How does a binder grip a largely helical surface where hydrophobic side chains, small residues that leave the backbone accessible, and charged groups lie side by side? That is the problem this site on a Burkholderia acyl-CoA thioesterase poses for a 118-residue nanobody.

Target sequence: MTKRYFTQQIVVRYSDIDYMGHVSNAVYYQYLQDAYVKFMYGLLEAPFSERISQITVKTVCEYVDQVRLGEVLNLRASVVRFGTRSFDIEYLLARRDNDEHLVARGLSTHVTFDYGNNVSIPLPDDLKAGVLAYQGSL

Starting nanobody: QVQLQESGGGLVQPGGSLRLSCAASGFTFSESQMSWVRQAPGEGREWVSSIAGKDDTTYYADSVKGRFTIARDNVKNTLYLLMDSLKSDDTAVYYCARAPDDSPNISWGQGTQVTVSS

Structure prediction before any mutation:
């Protein structure tokens, strides 16, 4: 079974590198957040000037290999779980020239949320339909 | 420019059949994932079925499995939804959808109305 991923190319910036000569662990969360925003805002056709009805409640990153200045990464993201009021996104990061070997893996959990009433909401059917139309399967 | 145009909707009795078509242009059809999504009056969109771009693996929502068949013709660049054993619950506007490679923006057709009425 082959699902379709949201993909991005990441060009490692000078500012991403810490004193140890590698991409800082904290910077990976910025890569994950940027991917999440672009994936969800695109899928929902929402302008960046507006809040989407989602709140990130957890992000985890596993570091597999070191990444240096001058490298380019391919990020693949997909929704991997639908909950009652939440969903998870998995992120797979690899070097552009070797997609078979990950440098990092991420997982984020998002709650669907009504900002106007300040409450979580059931996972909207439109979101589930859009995700499945995009990627084919979980 | 991506264009998706559905056709084949109409009024049908319960237990009847319809074939929907979606004429596609503006992208590499054979490599694209294509989907059918429906929207009943007053409800959100419900995913119905998808066909993968590479190996044509098909997926179905539980509510339609065994009754609907998704297929495509890569020569005619046309997506199909063959609907059998139709129920009143299948009444909806049916949309064709295409997932692009480098963007999460789904391309949607204009929809075709299917009405199942006794």
């Amino acid at each position: 079974m082959t699902k379709r991923y949201f993909t991005q190319q990441i060009v490692v910036r000078y500012s991403d590198i810490d004193y140890m000569g590698h991409v800082s662990n904290a910077v990976y969360y910025q890569y994950l957040q940027d991917a999440y925003v672009k994936f969800m805002y695109g899928l929902l056709e929402a302008p960046f000037s507006e809040r989407i009805s989602q709140i990130t409640v957890k992000t985890v990153c596993e570091y597999v290999d070191q990444v240096r200045l001058g490298e380019v990464l391919n990020l693949r993201a997909s929704v991997v779980r639908f909950g009652t009021r939440s969903f998870d996104i998995e992120y797979l990061l690899a070097r552009r020239d070797n997609d078979e070997h990950l440098v990092a893996r991420g997982l984020s959990t998002h709650v669907t949320f009504d900002y106007g009433n300040n409450v979580s909401i059931p996972l909207p059917d439109d979101l589930k339909a859009g995700v499945l139309a995009y990627q084919g399967s979980l | 420019q991506v264009q998706l145009q559905e056709s084949g909707g109409g009024l049908v009795q319960p237990g009847g059949s319809l074939r929907l078509s979606c004429a596609a242009s503006g992208f590499t059809f054979s490599e694209s994932q294509m989907s059918w999504v429906r929207q009943a009056p007053g409800e959100g969109r419900e995913w119905v079925s998808s066909i993968a771009g590479k190996d044509d693996t098909t997926y179905y929502a539980d509510s339609v499995k065994g009754r609907f068949t998704i297929a495509r013709d890569n020569v005619k660049n046309t997506l199909y939804l063959l609907m059998d054993s139709l129920k009143s619950d299948d009444t909806a506007v049916y949309y064709c959808a295409r997932a692009p490679d480098d963007s999460p923006n789904i391309s949607w057709g204009q929809g075709t109305q299917v009405t199942v009425s006794s």

All structures and outcomes here come from comparing computed models, and none is measured. Residues are numbered sequentially along each chain, without an antibody numbering scheme. Each trial makes replacements in the template, meaning the best binder so far.

In trial 1, the Q33L+S103G variant is predicted to perform better against the target than the starting template. In CDR1, Q33 hydrogen-bonds to the backbone of target L132, A133 and Y134, and leucine trades those bonds for packing against target G136. In CDR3, S103 only grazes target R4 and Y134, whereas glycine makes a backbone hydrogen bond to Y134, perhaps because it lets the loop bend more freely. Nearby, binder P100, N105 and I106 gain contacts, while A99 loses its bond to target R4. Neither replacement can be credited alone, and both enter the template.

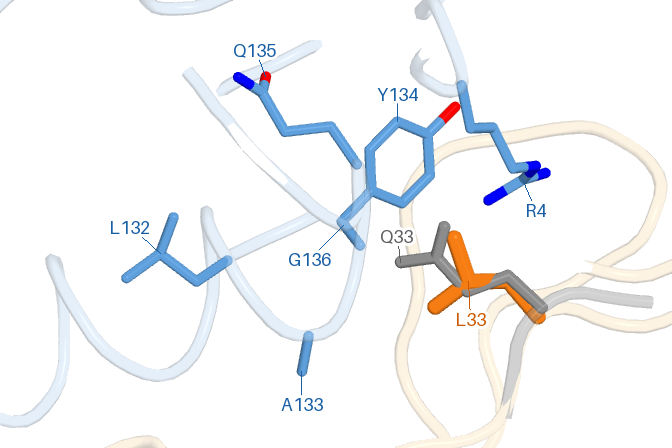
Q33L beside target L132, A133, Y134 and G136, with the old side chain gray, the new one orange and target residues blue. Only one of the repeated predictions is pictured each time, with dashes for its possible hydrogen bonds; some don't hold up in repeat predictions, and the text doesn't count them.

In trial 2, A97R is expected to lower affinity sharply. Binder A97, at the base of CDR3, lightly touches target A133, and with arginine the model cannot place the nanobody reliably. A long, charged side chain may not fit there, and the template keeps alanine.

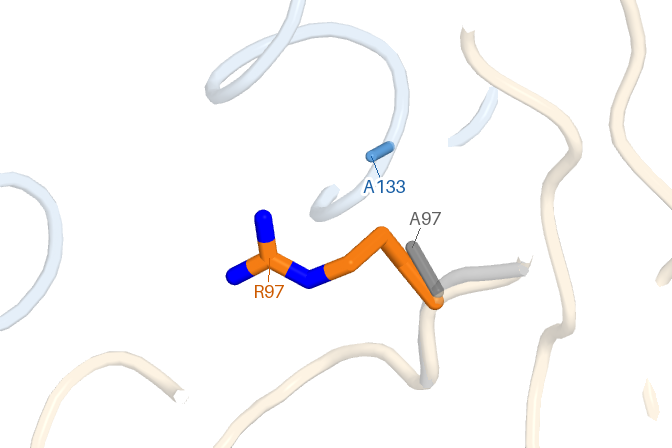
A97R near target A133, with the variant laid onto the earlier design's pose.

Trial 3, with L33T+T58I, gives a far weaker predicted binder than the template. Binder L33 rests on target G136, while T58 in CDR2 has no consistent partner. Shortening the leucine could cost that packing, but the variant's pose is uncertain and either replacement could be responsible. Neither is kept.

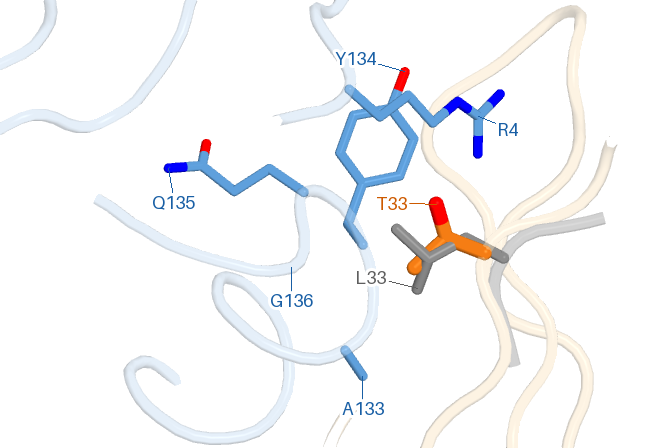
L33T beside target R4, Y134 and G136.

In trial 4, the model says N105R strengthens the interface. The CDR3 asparagine lies against target G42 and hydrogen-bonds to its backbone, whereas arginine lies against target E45. Binder G103 also loses its bond to target Y134. A positive side chain beside a negative one plausibly outweighs the lost hydrogen bonds, and R105 joins the template.

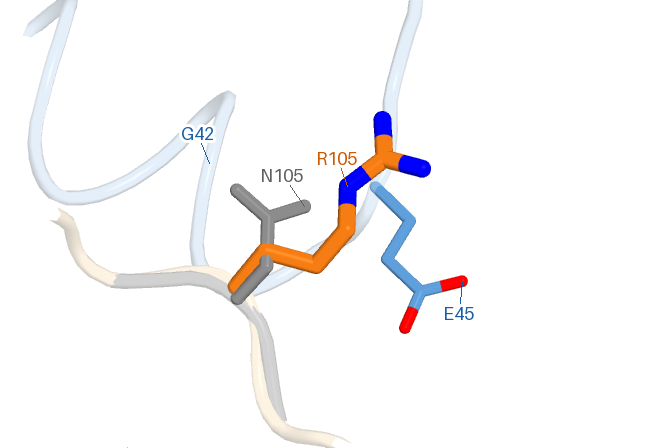
N105R with target G42 and E45.

A97L, in trial 5, seems to diminish predicted affinity greatly. Alanine's light touch on target A133 gives way to a complex with no dependable pose. Since neutral leucine fares as poorly as arginine, bulk is a likelier cause than charge. Binder A97 stays.

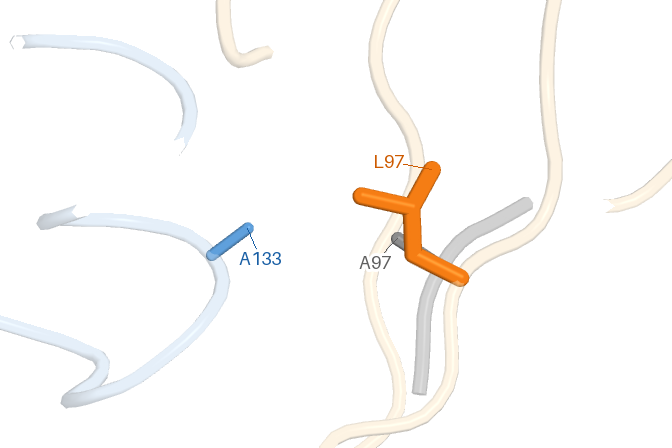
A97L next to target A133.

In trial 6, the S50H+G103W variant performs far worse than the template in the prediction. Binder S50, in CDR2, skims target L132, A133 and G136, and binder G103 skims target R4 and Y134. Light contact need not mean spare room, and either new ring could crowd the interface, though no reliable pose shows this. Both replacements are dropped.

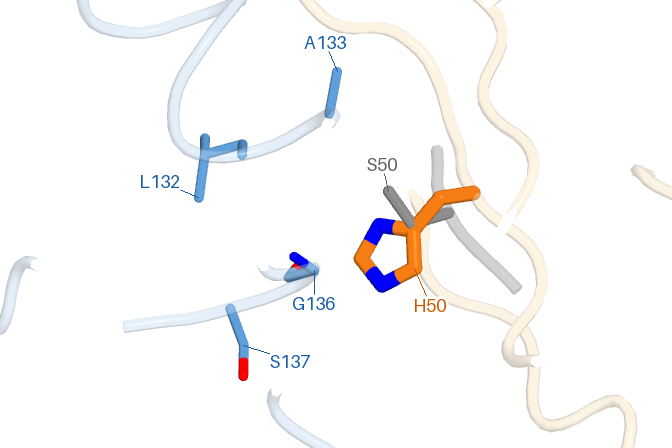
S50H among target L132, A133, G136 and S137.

In trial 7, P104M+R105Q is expected to leave affinity about intact. In CDR3, P104 sits on a hydrophobic patch formed by target F6, F39, G42 and L43. Methionine covers the same patch and reaches target Y134, while glutamine keeps the contact with target E45. Elsewhere, binder G103 gains a backbone hydrogen bond to target R4, but binder S35 and D101 lose their hydrogen bonds. These and other shifts may cancel, and the template is unchanged.

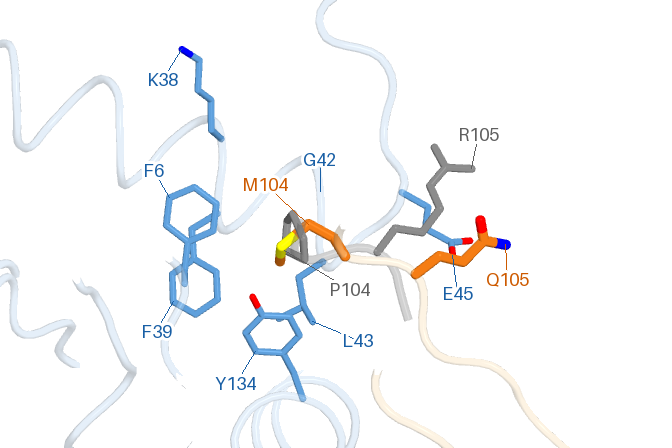
P104M+R105Q with target F6, F39, L43, E45 and Y134.

Trial 8, with P104V, gives a predicted binder comparable to the template. Valine also covers the patch and adds target Y134. Binder G103 gains backbone bonds to target R4 and Y134, while binder S35 loses its bond to target A133 and binder R105 leaves target E45. The patch appears to accept several nonpolar shapes, but proline stays.

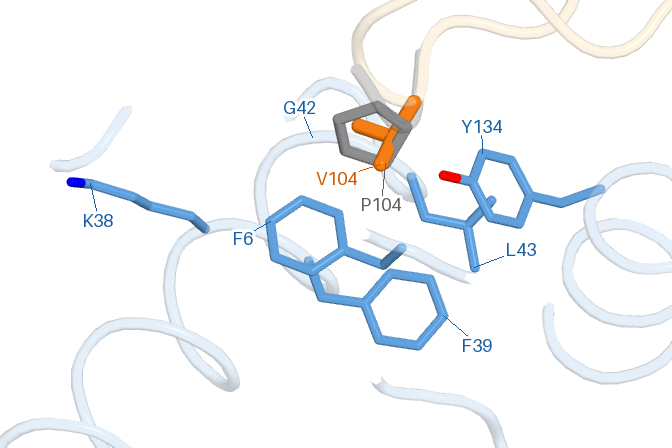
P104V with target F6, F39, G42, L43 and Y134.

In trial 9, the model says G103A+P104N weakens the interface severely. No trustworthy pose remains, so any explanation is an inference. Asparagine would bring a polar amide to the patch that accepts proline, methionine and valine, and alanine could restrict a turn that glycine permits. The trial cannot separate these effects, and neither replacement is kept.

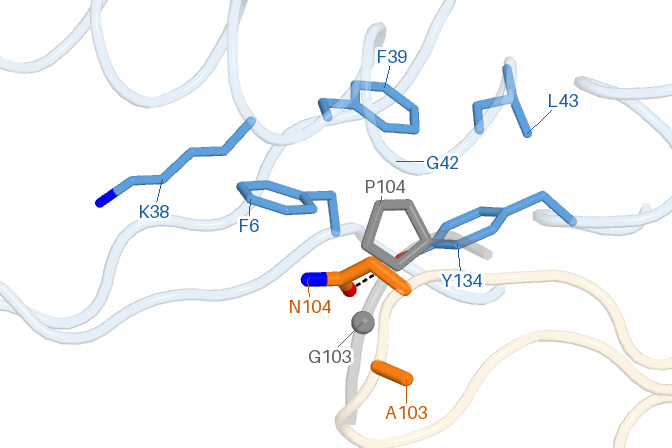
G103A+P104N near target F6, F39, L43 and Y134.

S50L, in trial 10, seems to cut predicted affinity steeply. Serine only brushes target L132, A133 and G136, yet with leucine the model finds no convincing placement. This time position 50 changes alone, which suggests that it needs a small side chain, or perhaps the hydroxyl itself. The template retains serine.

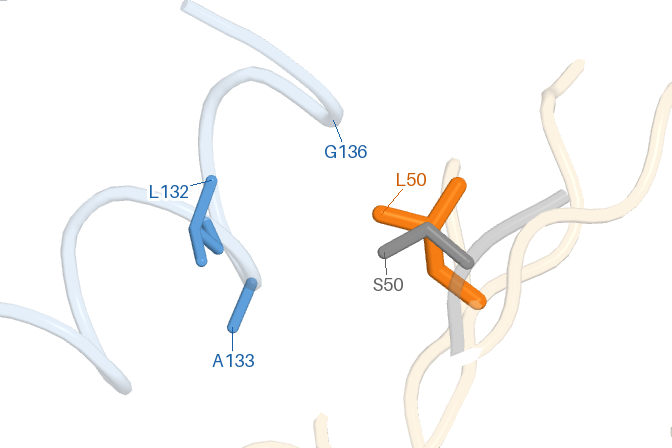
S50L beside target L132, A133 and G136.

In trial 11, the I106E variant is predicted to perform far worse than the template. In CDR3, I106 nestles against target L43, G130, A133 and Y134, and the glutamate variant cannot be placed with confidence. Burying a carboxylate on this largely nonpolar surface would probably strip away its water without supplying a countercharge. The replacement is discarded.

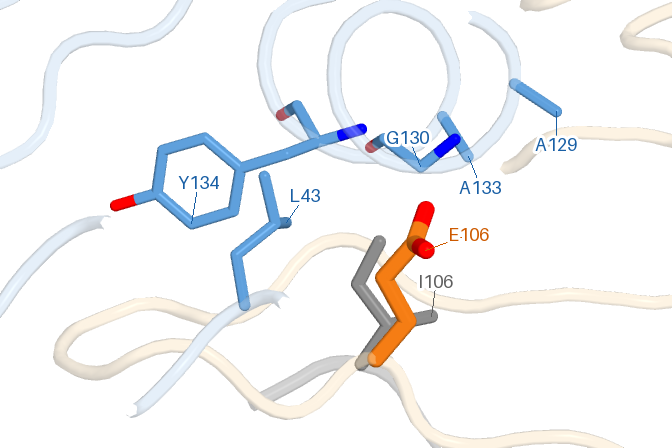
I106E laid onto the earlier design's pose, with target L43, G130, A133 and Y134.

In trial 12, S35V+D55R is expected to lower affinity greatly. In CDR1, S35 touches target A133 and hydrogen-bonds to its backbone, while D55 in CDR2 contacts target T2. Valine lacks serine's hydroxyl, and arginine reverses aspartate's charge. With the variant's pose unresolved, either could explain the loss, and the template takes neither.

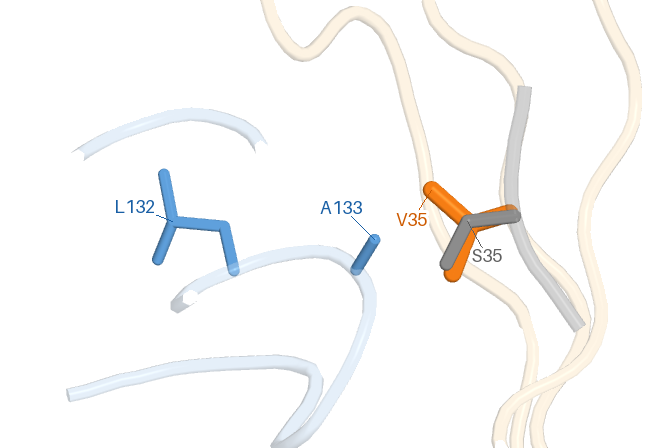
S35V next to target L132 and A133.

Trial 13, with S50W+A52T, gives a much weaker predicted binder than the template. In CDR2, S50 lies at the edge of target L132, A133 and G136, and A52 rests on target T2. The variant has no reliable pose. Tryptophan fits the pattern of larger residues faring badly at position 50, though threonine may contribute too. Both are dropped.

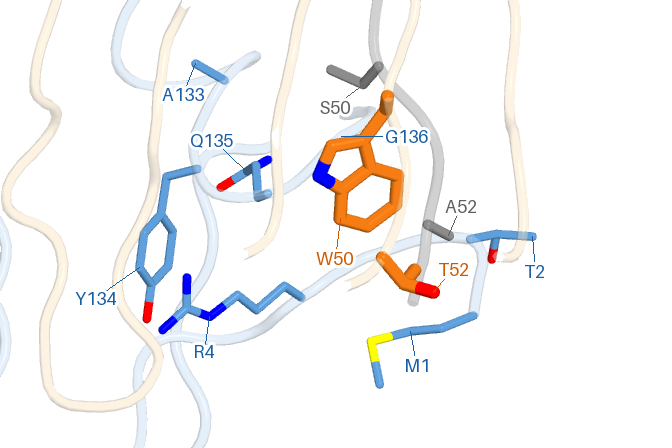
S50W+A52T near target T2, R4, A133 and G136.

In trial 14, the model says I106L strengthens the interface. Leucine meets the same target residues as isoleucine: L43, G130, A133 and Y134. Binder W47, in the framework, gains contact with target A133, while binder P100 loses contact with target Y134. Moving the side chain's branch point may improve the fit, although the contacts alone do not explain the gain. L106 enters the template.

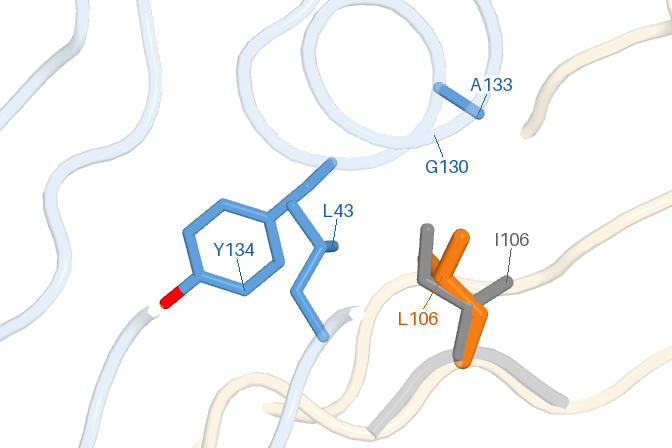
I106L with target L43, G130, A133 and Y134.

Y59H, in trial 15, seems to enhance predicted affinity. In CDR2, tyrosine lies against target G136 and S137 and hydrogen-bonds to the backbone of target T2. Histidine keeps the packing without that bond. Binder S50 now settles against target G136, and binder A99 loses its packing with target R4. The smaller ring may let CDR2 sit closer, and H59 is kept.

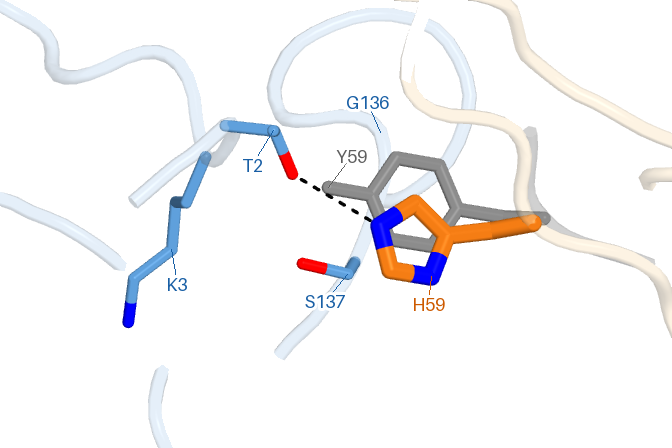
Y59H with target T2, G136 and S137.

The best design overall carries Q33L+Y59H+S103G+N105R+I106L. It is predicted to bind far better than the starting nanobody, and its interface is modelled with confidence.

Final nanobody: QVQLQESGGGLVQPGGSLRLSCAASGFTFSESLMSWVRQAPGEGREWVSSIAGKDDTTHYADSVKGRFTIARDNVKNTLYLLMDSLKSDDTAVYYCARAPDDGPRLSWGQGTQVTVSS

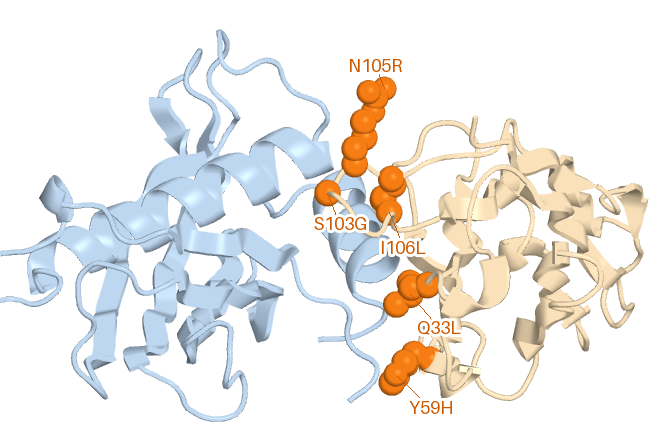
The whole final complex, with the target pale blue, the binder pale orange and side chains that differ from the start as orange spheres.

Against this target, the predictions favor a CDR3 with nonpolar side chains at positions 104 and 106. Proline, valine or methionine at 104 covers target F6, F39, G42 and L43, and leucine does best of those tried at 106, against target L43, G130, A133 and Y134. Between them, binder R105 forms a salt bridge with target E45 in the final model, although glutamine is comparable when paired with P104M.

Around this core, the backbone of binder residues 99 to 101 hydrogen-bonds to target R4, and binder S35 bonds to the backbone of target A133. In the framework, R45 meets target D126 and W47 covers target A129, L132 and A133. The predictions also favor binder H59 near target G136, and binder L33 together with G103.

They disfavor bulk at binder positions 50 and 97 and a negative charge at 106. A polar residue at 104, a larger one at 103 and the loss of binder L33 or S35 also warrant caution, though that evidence comes only from paired replacements.